Student: What is the target, and where does the nanobody sit on it?

Tutor: It is a DUF6129 family protein from Aliagarivorans, possibly just one domain. The site spans a helical stretch and neighbouring strands and loops. Structures and outcomes here are all computed, with every effect judged by comparing modelled interfaces rather than by measurement.

Student: The target sequence is MSMRNTPIESQLLEKLVLEISAKPEEAAIQQLRQHYPGLPMIVCSEDDMFEREPFQTHEGFDLHLMARSMGCARLTHQLESAAGVIIALHEEE

The starting nanobody, numbered sequentially rather than by an antibody scheme, is EVQLVESGGGLVQAGGSLRLSCVASGIPYRINNMAWYRQPPGNERDWVATITSRGTFYADSVKGRFTVSRDNAKNTLYLQMNSLEPEDTATYYCWDDLNFIWGQGTLVTVSS

Folding the sequences together gives this model.
Amino acid sequence: MSMRNTPIESQLLEKLVLEISAKPEEAAIQQLRQHYPGLPMIVCSEDDMFEREPFQTHEGFDLHLMARSMGCARLTHQLESAAGVIIALHEEE
Amino acid sequence: EVQLVESGGGLVQAGGSLRLSCVASGIPYRINNMAWYRQPPGNERDWVATITSRGTFYADSVKGRFTVSRDNAKNTLYLQMNSLEPEDTATYYCWDDLNFIWGQGTLVTVSS
């Protein structure tokens, strides 16, 4: 019944991580949205995630996964449950 | 409970303008990122524009023609669409990054 949300494929996530890593800046990541139709993306500061454990940590950013839930966003560490991604940028000078 | 209601869609001739509104209710105090997406008939939902506390961002296909803005006192997100083209025909959806929710959509039809 909620089979309309395709689980995030690991290959898609790997591609996304490589593209973000090449230029981990908000403007560049916002432009990446147009290359990932059907994949909700959130770009925020790592501070916006408080003490939440990321799914992955990379140079320049953390990656969190969001599960689809009724009325509220929920984080997941299960890729097969993920319906969107959060890219939390590190504060680097 | 967060709800998004889009409005302002309709039929317009190419070259025309429309302003879409998205009224949000129940938004938490940290709503800083909102976006517009659109779904052309028979296609995937495509990103159009995003507004954040740091600025606004646009898909290449709408740069210079569309402007996203918001009125925080009214909890309303706007999309000003100018120089409309037939390929802009789509159902337009408001998206709230914090709550991971969509609105119901408003249809924009651009005739040639």

What does N33T do in the binder's CDR1?

Tutor: It is predicted to be harmless, with little change. Binder N33 hydrogen-bonds to the backbone of target V43, while threonine makes no lasting contact, so that bond seems dispensable. The parent sequence stays.

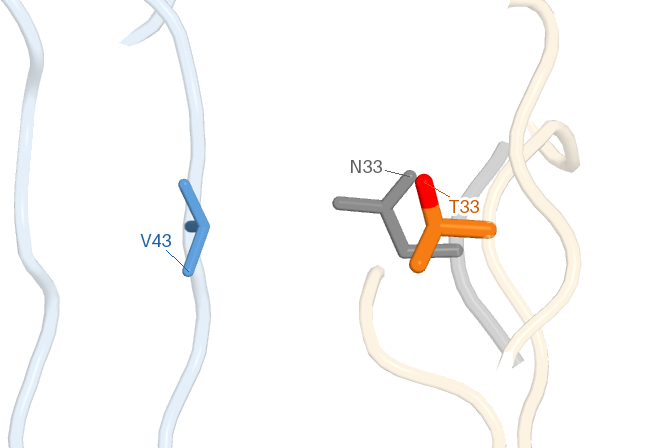
N33T near target V43, with the old side chain gray, the new one orange and target residues blue. Each close-up shows one of several predicted models, with close polar atoms joined by dashes; the description keeps to bonds found in a majority of the models.

Student: What about F57Y/D97I, in CDR2 and CDR3?

Tutor: The predicted effect is strongly negative, and the model cannot place the binder reliably. In the parent, binder F57 rests on target E26, A27 and Q30, and binder D97 forms a salt bridge with target R33. Isoleucine cannot pair with that charge, a plausible cause, though the substitutions are not separated.

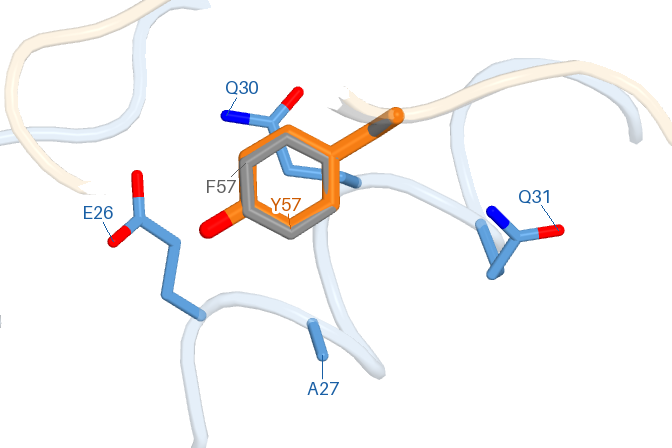
F57Y laid onto the parent's pose, near target E26, A27, Q30 and Q31.

Student: And D97E/N99R, both in CDR3?

Tutor: This pair is expected to enhance affinity greatly and becomes the parent sequence. E97 keeps the salt bridge to target R33 and the packing on I42, while R99 only grazes target A73. Binder T50 trades packing on target Q30 for a hydrogen bond to R33, and binder D60 gains one to Q34. Glutamate's longer reach may let the interface settle better, but neither substitution is tested alone.

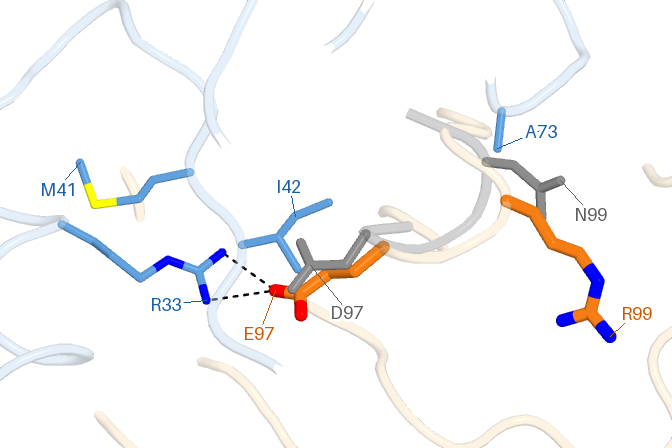
D97E/N99R with target R33, M41, I42 and A73.

Student: How does N33F/R54H fare?

Tutor: It is expected to be a weaker binder. F33 finds no stable partner. In CDR2, R54 packs against target E26 and forms a salt bridge, whereas the shorter, mostly neutral histidine offers just a hydrogen bond. Binder D60 also loses its new bond. The missing charge pair may matter.

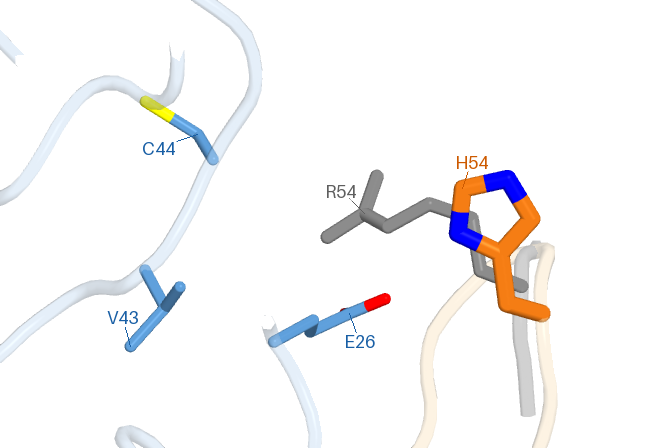
R54H with target E26, V43 and C44.

Student: What happens with N32S/F100M?

Tutor: It is predicted to be harmful. Neither residue at CDR1 position 32 holds a contact. In CDR3, F100 covers a hydrophobic patch of target I42, M66, A73, L75 and I86. Methionine misses L75 and I86, suggesting that the broad ring fills it better. The hydrogen bonds gained in round three also go.

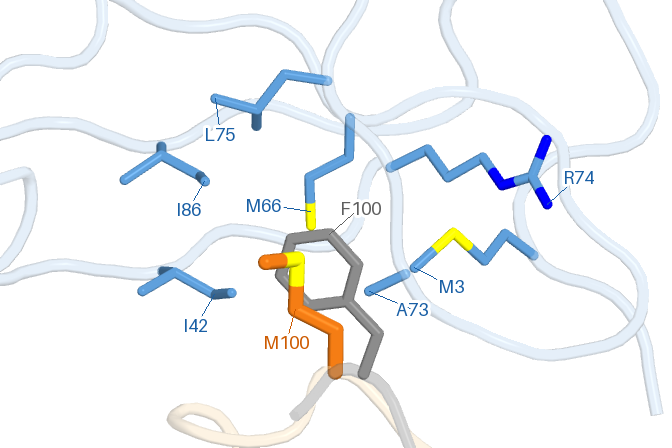
F100M with target I42, M66, A73, L75 and I86.

Student: What comes of T52N/F100T?

Tutor: This is expected to reduce affinity sharply, leaving no dependable binding arrangement. Binder T52, in CDR2, only brushes target Q30, so the likelier cause is a small, polar threonine replacing the ring on the hydrophobic patch.

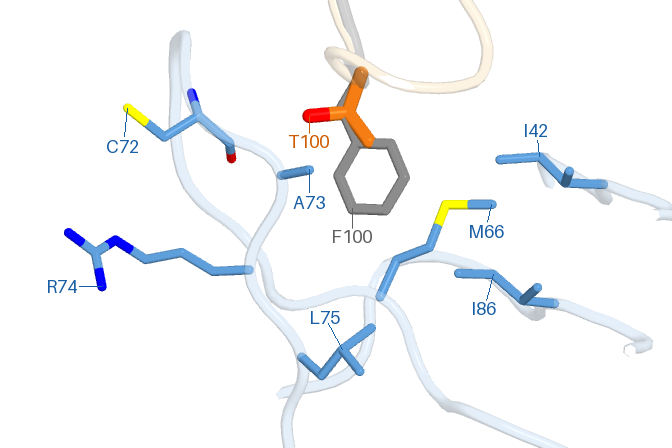
F100T laid onto the parent's pose, near target I42, M66, A73, L75 and I86.

Student: And F57H by itself?

Tutor: The predicted effect is about neutral, so the parent sequence stays. Histidine still lies against target A27 and Q30, though it loses E26. Another flat ring can apparently serve on this helix.

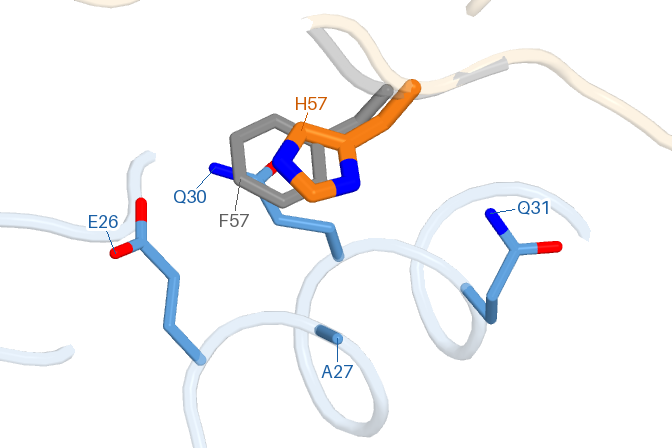
F57H with target E26, A27, Q30 and Q31.

Student: What does I101A do in CDR3?

Tutor: It is predicted to be harmful. Neither side chain holds a target contact, so direct interactions don't explain this. Binder E44 and R54 lose packing on target P37 and E26, respectively, perhaps through an indirect shift.

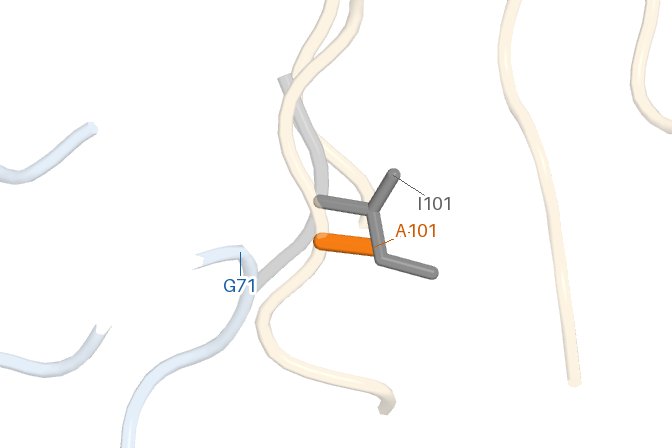
I101A near target G71.

Student: How about E97Q/F100V?

Tutor: It is expected to be a far weaker binder, and its placement is uncertain. Glutamine removes the charge facing target R33, and valine offers the hydrophobic patch much less surface. Either could be responsible.

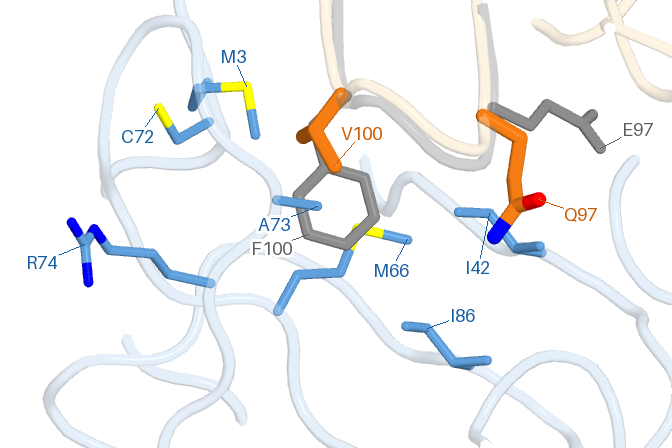
E97Q/F100V laid onto the parent's pose, near target I42, M66, A73 and I86.

Student: What is the effect of R54L/R99K?

Tutor: The predicted effect is negative. Lysine skims target A73 much as arginine does. Leucine, however, gives up the salt bridge and hardly reaches target E26, which again suggests a positive charge is useful there. Binder D60 loses a hydrogen bond to target Q34 too.

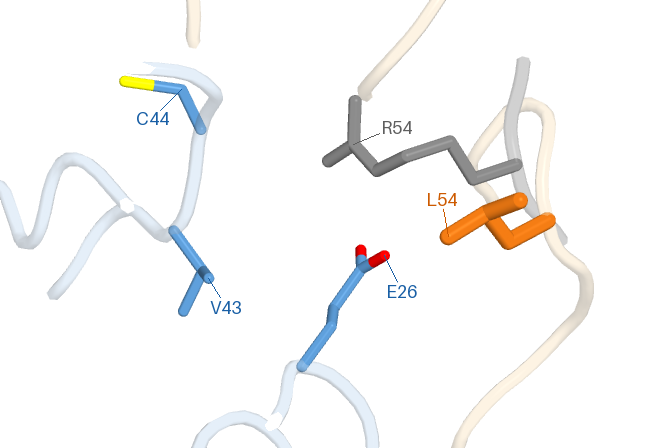
R54L with target E26, V43 and C44.

Student: And R54L/W95L?

Tutor: This is expected to reduce affinity. Besides the same losses, CDR3's W95 lies on target P40, I42 and M66, while the smaller leucine keeps none of these contacts. With R54L present, tryptophan's own share is unclear.

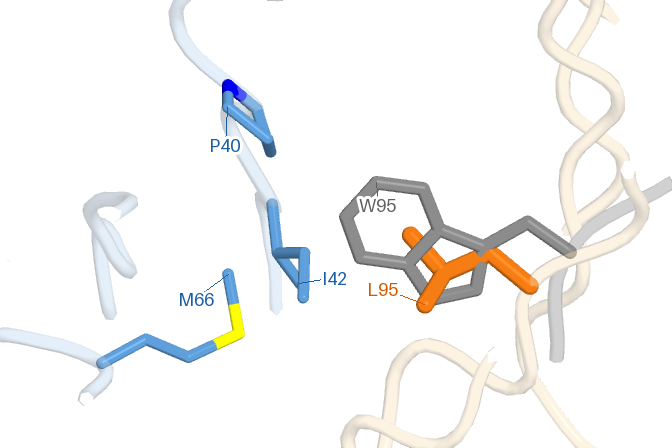
W95L with target P40, I42 and M66.

Student: What about N32E/A59K?

Tutor: It is predicted to be helpful and becomes the parent sequence. E32 has no persistent contact. In CDR2, A59 scarcely meets target Q34, whereas lysine's long chain packs against it, a possible source of the gain. Binder D46 also picks up target P37, while binder W47 loses Q30.

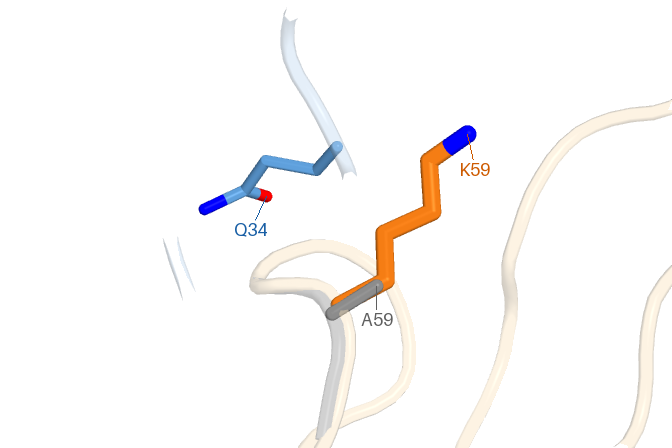
A59K beside target Q34.

Student: What does T56A/K59A do in CDR2?

Tutor: It is expected to be a weaker binder. Position 56 holds no contact either way. Restoring alanine at 59 undoes the packing on target Q34 and binder D46's contact with P37, and binder F100 loses target L75. That supports a role for lysine, though T56A could contribute.

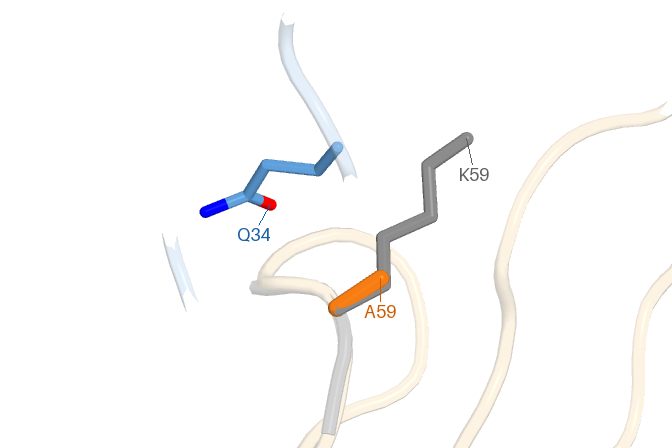
K59A beside target Q34.

Student: How does F57L fare?

Tutor: It is predicted to be very harmful. Leucine retains target Q30 but loses E26 and A27, and binder D60 drops hydrogen bonds to target Q31 and Q34. Since histidine is tolerated, flat shape probably matters more here than hydrophobicity.

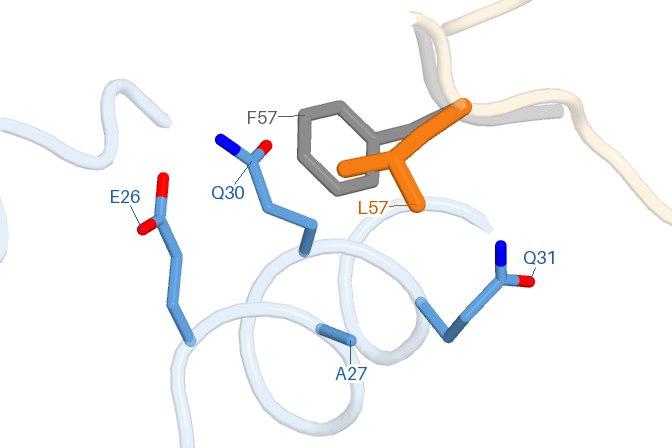
F57L with target E26, A27, Q30 and Q31.

Student: And F57Y/W95Y?

Tutor: The predicted effect is negative. Y57 keeps all of phenylalanine's contacts, while position 95 shifts from target M66 to I42. Framework Y37 and R45 lose hydrogen bonds to the backbone of target M41 and G38. The smaller ring at 95 may be responsible, but tyrosine's hydroxyl at 57 is not cleared.

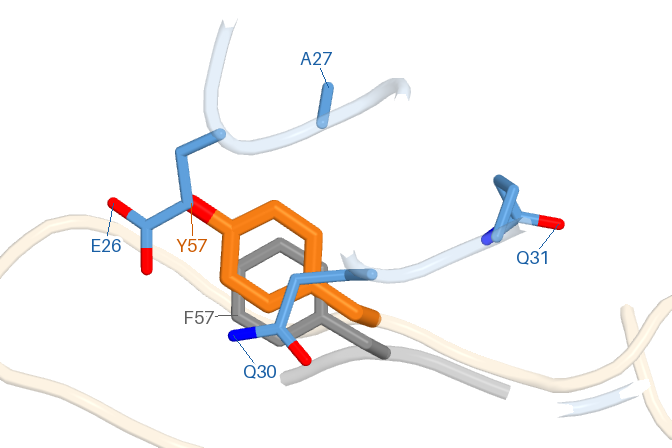
F57Y with target E26, A27, Q30 and Q31.

Student: What happens with F57H/E97Q?

Tutor: This is expected to reduce affinity greatly. H57 contacts the helix as before. Q97 still packs on target I42, but the salt bridge to R33 becomes a hydrogen bond, and binder T50 loses its bond to R33. F57H alone is harmless in an earlier parent, so the lost charge is the likely cause.

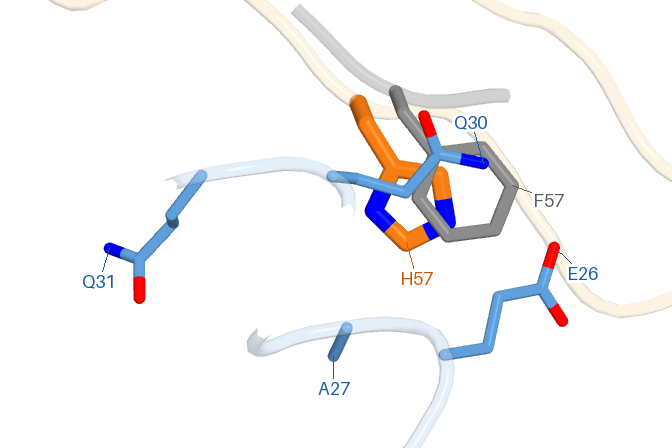
F57H with target E26, A27, Q30 and Q31.

Student: What about A35D in CDR1?

Tutor: It is expected to enhance affinity and is carried forward. Alanine makes only glancing contact with target R33, while aspartate forms a salt bridge alongside that of binder E97. The arginine can apparently accommodate both acids.

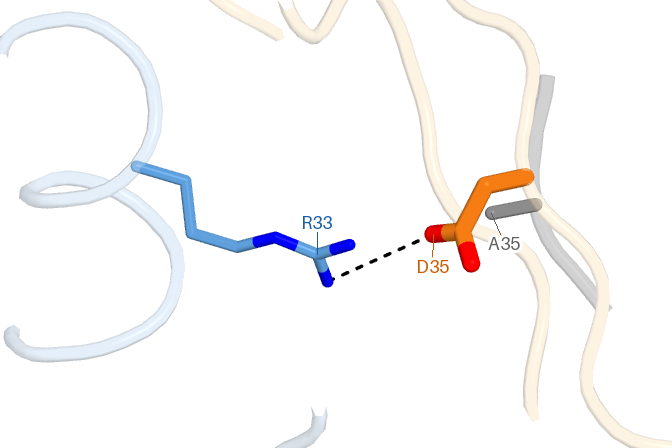
A35D beside target R33.

Student: Which design comes out best overall?

Tutor: That one, carrying N32E/A35D/A59K/D97E/N99R, is expected to be a far stronger binder than the start, and its modelled interface is confident. Its sequence is EVQLVESGGGLVQAGGSLRLSCVASGIPYRIENMDWYRQPPGNERDWVATITSRGTFYKDSVKGRFTVSRDNAKNTLYLQMNSLEPEDTATYYCWDELRFIWGQGTLVTVSS

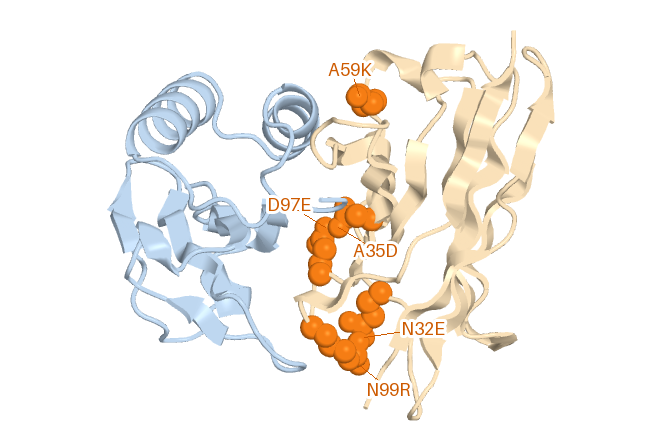
The final complex, with the target pale blue, the binder pale orange and side chains that differ from the start as orange spheres.

Student: So what does this target want from a binder?

Tutor: The predictions favor acids at binder positions 35 and 97 around target R33, supported by hydrogen bonds from Y37 and T50. They favor large aromatics, F100 and W95, on the hydrophobic surface around target I42 and M66. Along the helix, they favor a flat ring at binder 57, arginine at 54 opposite target E26, and probably lysine at 59 against target Q34, which binder D60 also hydrogen-bonds.

They argue against neutralizing position 97, putting leucine at 57, or trimming I101, despite its lack of contacts. Shrinking 95 or 100 and replacing R54 also look unfavorable, though that evidence comes only from paired substitutions.